Substitutions in a minibinder against a Haloferax pterin cluster protein

The target is a pterin cluster protein from an unclassified Haloferax, possibly a single domain of it.

Target sequence: MTTTVEVNLTGHVRSAAGTHQVEFTFAGETLRAFLDAFFEAYDVRDLVIAEREADATTRGWARVEQPPGTWRKNPEGEQTRPYARVLVNGVFNENLDGFDTLLEDGDRVALMKPFLYCV

Starting binder sequence: SNYPYYEIKSLEDLEIFIREKVKEFAEKNPKYLDILNSQIDELIEQLKKPELDYKIIHKIISIIVDILVKNGGERTTEEITMAIDDYIQSQ

Folding the sequences together gives this model.
Amino acid sequence: MTTTVEVNLTGHVRSAAGTHQVEFTFAGETLRAFLDAFFEAYDVRDLVIAEREADATTRGWARVEQPPGTWRKNPEGEQTRPYARVLVNGVFNENLDGFDTLLEDGDRVALMKPFLYCV
Amino acid sequence: SNYPYYEIKSLEDLEIFIREKVKEFAEKNPKYLDILNSQIDELIEQLKKPELDYKIIHKIISIIVDILVKNGGERTTEEITMAIDDYIQSQ
């Protein structure tokens, strides 16, 4: 009951982790289980997870008219959910099942800090 | 001909990388080549500025990614996004 994925790290996440890539094995099969285990091993949670919409630019990436998946958009003016711009095999997690996305052995997971708007 | 995304340190090398990846995508999606190259032209001009306008850069990237995601360009999206993110955050 373990899953092994290839983790690619960019920007500040790469710098903080000290590597651009690592093969990572975790207990479980969801993106959530992966992230929980990964953040225990690498202290990069605050770079990957935006606690508020204002701390991230991920909503601009979702200007797809009909995004696939079940990721619920935050209504304007409401409290934001934590955002993570995580690619799973080249697909942003909000276009899959969000943190419930199932991972398989050999999957590629890219972790990056969301673009910041300093406006 | 593929640069690792984490070794791209100059804007010239980033432009070469992005255009090569888009050209590979366009081999199966030729009608998007001109619009993608036009958006890359604008992206590179924005990245030349001494102070980056992240709103404009984000809009350009969103247009590029929207085309890719809608047309089976998941690998291209992954490679371009990682390279752009790594370049911008190394500045």

All structures and changes in binding described here are computed predictions, not measurements.

1. With K70->R + D86->M, predicted binding is much weaker than for the starting binder, the first baseline. No reliable pose emerges. Binder K70 has no stable contact, but D86, in helix 4, hydrogen-bonds to the backbone of target G11 and forms a salt bridge with target R14. Methionine can replace neither interaction, making it the likelier cause.

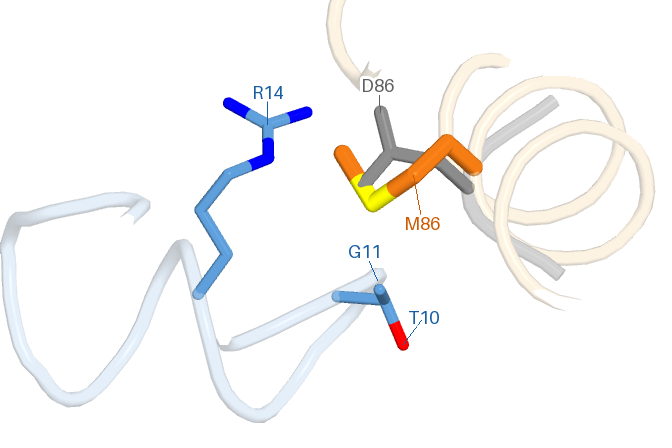
D86->M overlaid on the baseline pose near target T10, G11 and R14, with the old side chain gray, the new one orange and target residues blue. Only one of the repeated predictions is pictured each time, with dashes for its possible hydrogen bonds; only those that persist from model to model count as bonds in the text.

2. T77->K + E78->N + M82->Q is expected to hurt badly, and the placement becomes uncertain. In helix 4, binder T77 only grazes target G90, E78 pairs with target R108, and M82 lies against target N8, T10 and A110. The mutant removes the charge at 78 and makes 82 polar, either of which could loosen the helix.

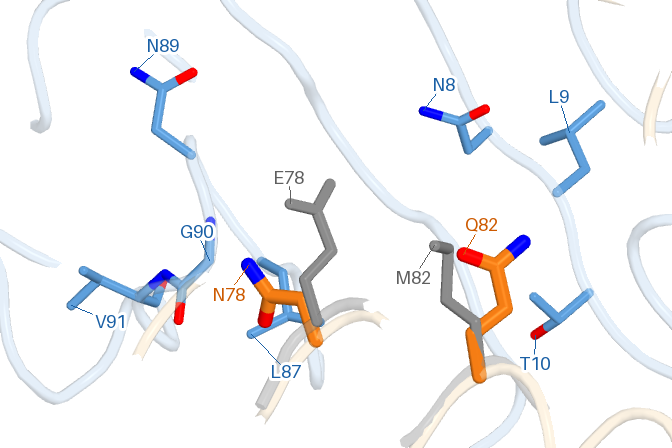
E78->N and M82->Q overlaid on the baseline pose near target N8, T10, L87 and G90.

3. H58->L + D86->A is predicted to be severely damaging, with no dependable pose. Binder H58, in helix 3, rests on target Y117 in the baseline. Its replacement may matter, but the feature shared with mutant 1 is loss of the aspartate facing target G11 and R14.

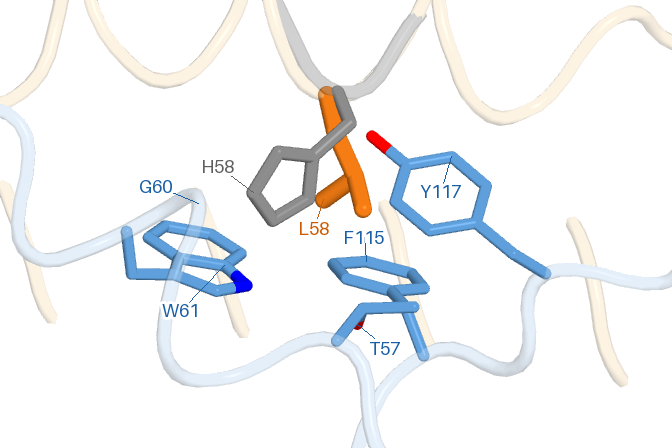
H58->L overlaid on the baseline pose near target W61, F115 and Y117.

4. For I61->L + E74->S + I88->K, predicted binding is weaker and the binder shifts. Binder position 61 loses its light touch on target F115, and S74 only skims the target G90 and V91 that glutamate covered. Binder I88 sits against target F115, whereas lysine just brushes target L116. A charged side chain probably suits that aromatic surface poorly.

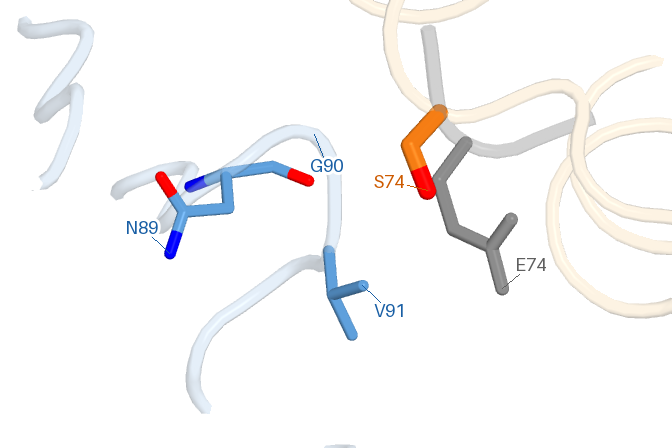
E74->S beside target N89, G90 and V91.

5. K55->L + T81->V is predicted to be advantageous and becomes the baseline. Binder position 55 makes no lasting contact either way. In helix 4, T81 meets only target M112, while valine also reaches target L87 and F92. Exchanging a hydroxyl for a methyl plausibly suits this hydrophobic patch. Binder Y54 also gains contact with target W61.

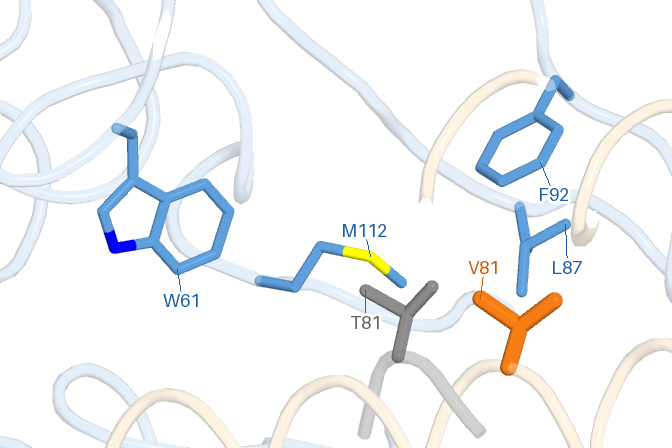
T81->V among target W61, L87, F92 and M112.

6. Y54->E + E78->M + M82->E makes predicted binding far weaker and leaves the pose unresolved. Binder Y54 had covered target W61 and A62, E78 had paired with target R108, and M82 had lain on target N8, T10 and A110. The mutant breaks the salt bridge and puts charges at two packing sites, so several causes are possible.

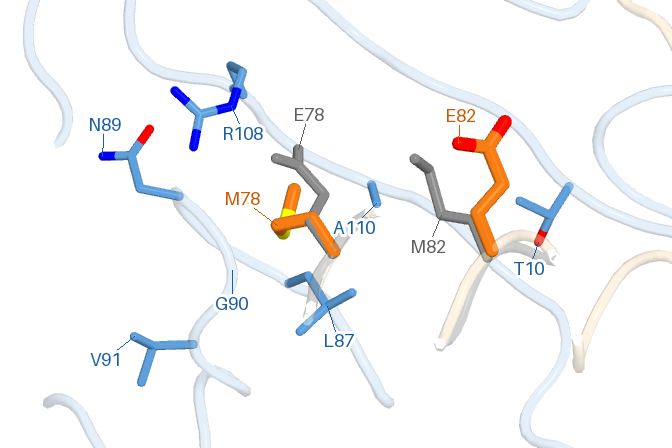
E78->M and M82->E overlaid on the baseline pose near target T10, G90, R108 and A110.

7. E74->N + E78->S is expected to hurt greatly, again without a trustworthy pose. Binder E74 only skims target N89, G90 and V91 in this baseline, so the stronger suspect is E78. Serine is too short and lacks the charge to take over its pairing with target R108.

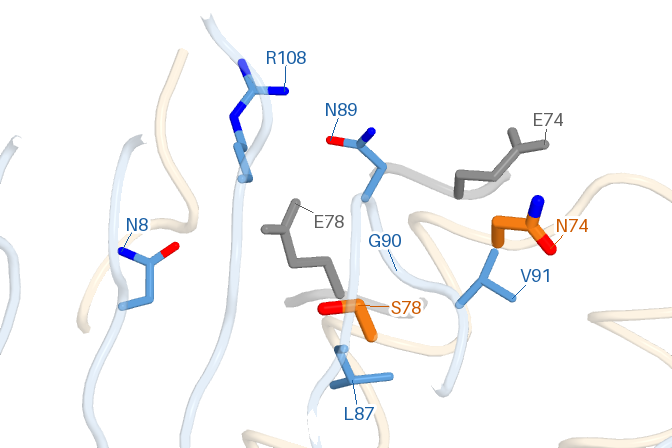
E74->N and E78->S near target N89, G90, V91 and R108.

8. Under L55->V + H58->F + D86->G, predicted binding is much weaker and the pose moves. Binder position 55 stays out of contact, and F58 adds target L116 to the F115 that histidine touches. Glycine at 86, however, gives up the bonds to target G11 and R14, and binder D85 loses its hydrogen bond to target T10. Glycine may also destabilize helix 4.

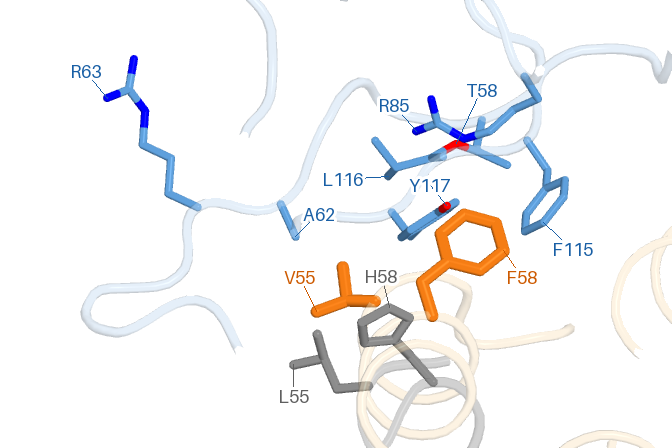
H58->F and L55->V near target A62, R63, F115, L116 and Y117.

9. V81->M + D86->Q is predicted to be highly damaging, and no convincing pose is found. Methionine may be too long for the space binder V81 fills among target L87, F92 and M112. Glutamine can hydrogen-bond, but cannot reproduce the salt bridge from binder D86 to target R14.

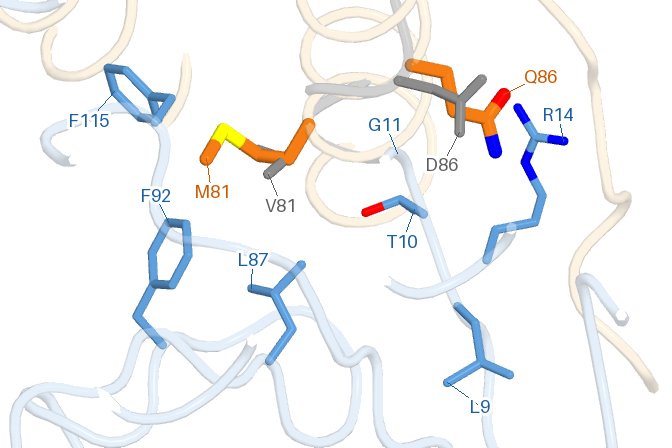
V81->M and D86->Q overlaid on the baseline pose near target G11, R14, L87 and F92.

10. With E74->S + D85->T, predicted binding is stronger, and both are carried forward. Binder S74 settles against target G90. T85 still touches target T10 but gives up aspartate's hydrogen bond to it and the contact with target M112. Target T10 now bonds to the backbones of binder M82 and D86 and to the D86 side chain, which may outweigh these losses and the lost contact of binder Y54 with target W61. E74->S also appears in mutant 4, so its accompanying substitutions evidently matter.

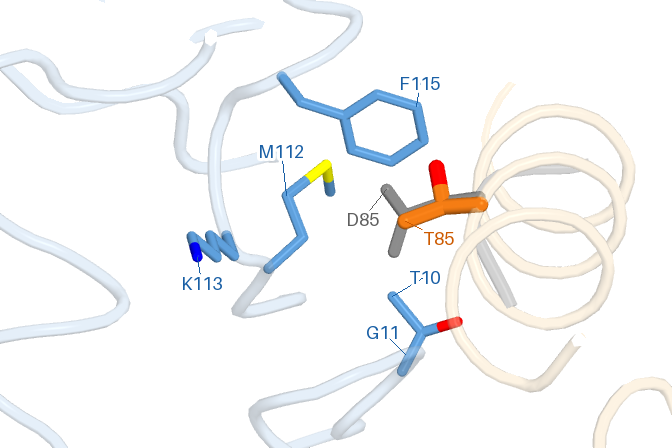
D85->T near target T10, G11, M112 and F115.

11. Y6->N + L55->F is expected to hurt. Binder position 55 touches target V64 as either residue. In the binder's N-terminal loop, Y6 lies against target R14 and H20 and hydrogen-bonds to H20, while asparagine holds no contact. Neighboring Y5 also loses its bonds to the backbones of target L9 and H20, suggesting that the ring at 6 helps position the loop.

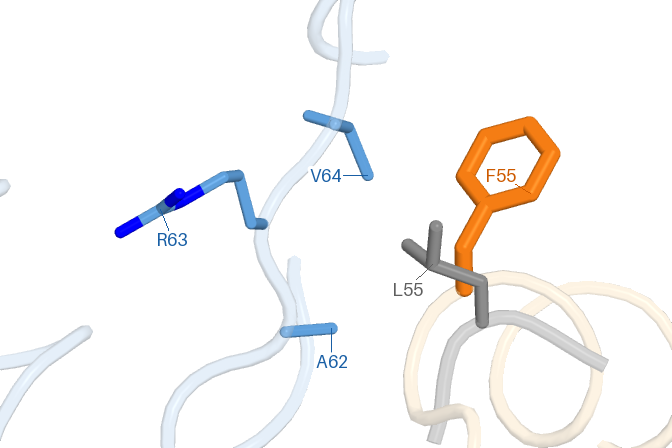
L55->F near target A62, R63 and V64.

12. For S74->Q + M82->D + T85->M, predicted binding is far weaker and the pose is uncertain. The baseline has binder S74 on target G90, and both M82 and T85 on target T10. Aspartate at 82 brings a short, charged side chain to methionine's packing site, while methionine at 85 may crowd T10. Their effects cannot be separated.

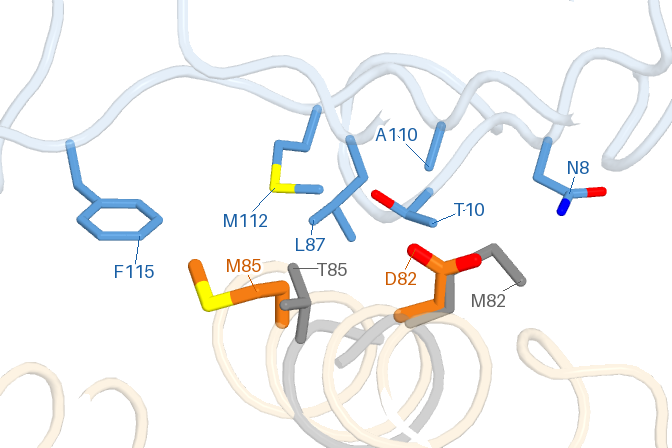
M82->D and T85->M overlaid on the baseline pose near target N8, T10, A110 and M112.

13. Y5->W + L55->F + S74->H is expected to help, and this mutant is the new baseline. Binder W5 loses tyrosine's hydrogen bonds to the target backbone but lies across target L9, T10 and H20. H74 keeps the contact with target G90, which binder E78 now also meets, while F55 leaves target V64. The broader ring at 5 may explain the gain, despite binder Y6 leaving target R14 and D86 losing its side-chain bond to target T10.

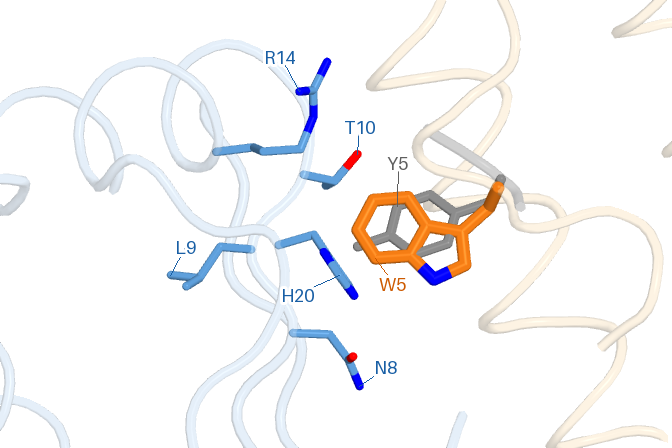
Y5->W near target L9, T10, R14 and H20.

14. Y6->F + R75->Y + I88->H is predicted to be very damaging and displaces the binder. Binder F6 adds contact with target R14, and Y75 removes a positive charge near target R108 while reaching target N89 and G90. But H88 only grazes target F115, binder E78 packs less against target R108, and V81 leaves target L87. The new contacts apparently do not compensate.

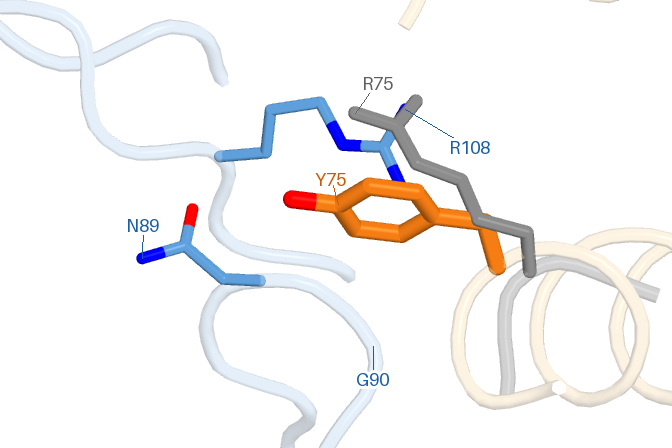
R75->Y beside target N89, G90 and R108.

15. E78->A + Q89->M is expected to hurt severely, with no credible pose. Alanine removes the salt bridge to target R108. Binder Q89, near the end of helix 4, lies against target G11 and H12 and hydrogen-bonds to the backbones of target H12 and K113. Methionine is similar in size but lacks the amide for those bonds.

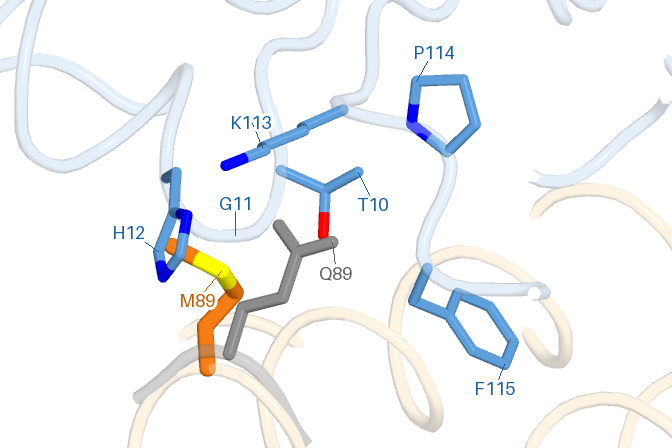
Q89->M overlaid on the baseline pose near target G11, H12 and K113.

16. With Y6->Q + T85->I, predicted binding is much weaker. Binder Q6 gains a hydrogen bond to target H20, and I85 adds target M112 to its contacts with target T10 and F115. Binder W5 does come away from target L9, but the contacts poorly explain so large a drop.

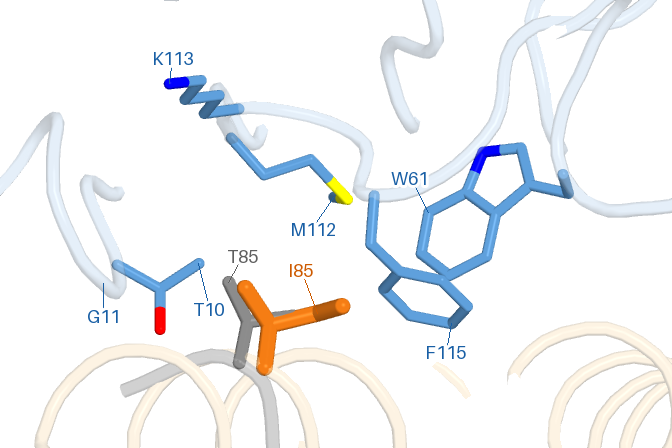
T85->I near target T10, M112 and F115.

17. W5->T + K70->I + I84->V is predicted to be strongly damaging. Binder position 70 remains out of contact, and V84 just brushes target F115. T5 keeps only target H20, abandoning target L9 and T10, and binder Y6 loses H20. Threonine is probably too small to seat the loop.

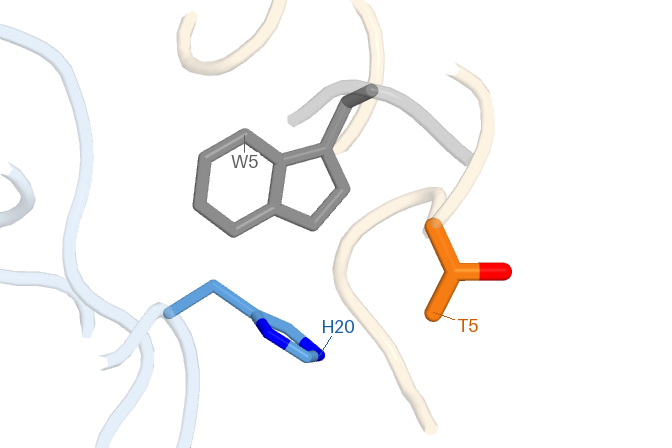
W5->T beside target H20, with the baseline binder overlaid on the mutant's pose.

18. V81->T + I88->F leaves predicted binding far weaker and shifts the pose. Binder T81 loses target F92, consistent with valine suiting that patch. F88 keeps target F115 and reaches target W61, but the backbones of binder M82 and D86 lose their bonds to target T10. The larger ring may push helix 4 out of position.

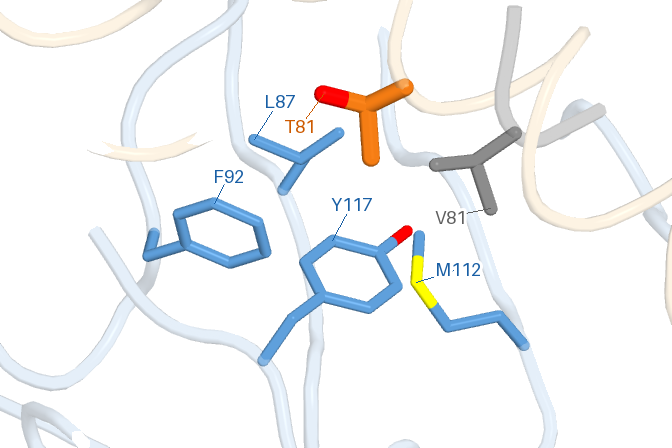
V81->T near target L87, F92 and M112.

19. K70->N + S90->D is expected to hurt. Binder position 70 has no stable contact as either residue. S90 grazes target R14, but aspartate forms no salt bridge there and loses the contact. The backbone bonds from binder M82 and D86 to target T10 also disappear, for reasons the local contacts leave unclear.

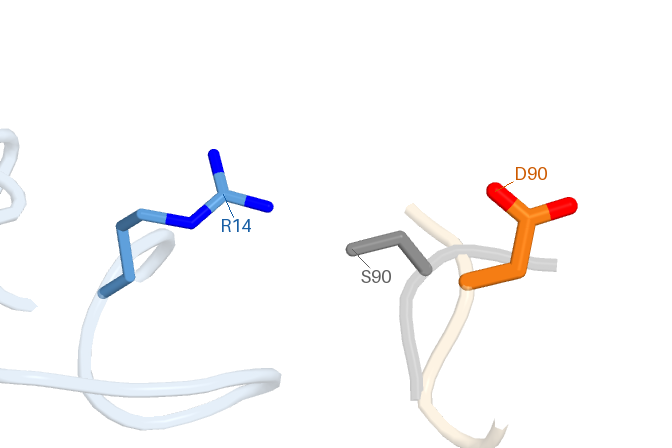
S90->D near target R14.

The best design is mutant 13, with predicted binding far stronger than at the start and a confidently modelled interface. It carries Y5->W + K55->F + E74->H + T81->V + D85->T.

Final binder sequence: SNYPWYEIKSLEDLEIFIREKVKEFAEKNPKYLDILNSQIDELIEQLKKPELDYFIIHKIISIIVDILVKNGGHRTTEEIVMAITDYIQSQ

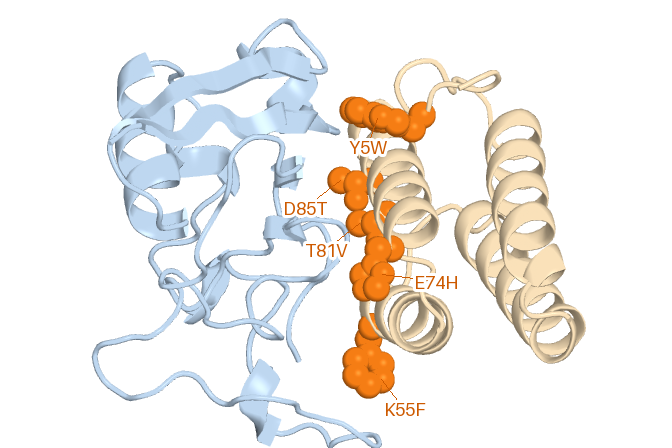
The final complex, with the target pale blue, the binder pale orange and side chains that differ from the start as orange spheres.

Every mutant combines substitutions, so preferences at single positions are inferences. The predictions favor an interface carried by binder helix 4, with acidic E78 facing target R108, acidic D86 facing target G11 and R14, and the amide of Q89 bonding to the backbones of target H12 and K113. Between these polar anchors they favor compact, nonpolar V81 against target L87, F92 and M112, methionine at 82 across target N8, T10 and A110, threonine at 85 beside target T10, and isoleucine at 88 against target F115. In the binder's N-terminal loop, they favor a large aromatic at 5 over target L9, T10 and H20, with tyrosine kept at 6. Binder positions 55 and 74 show less clear preferences.

The predictions argue against removing either acidic anchor, putting polar residues at 82, lengthening 81 or 85, or shrinking the loop aromatics. They also disfavor adding contacts at the cost of moving helix 4 from its place along target T10.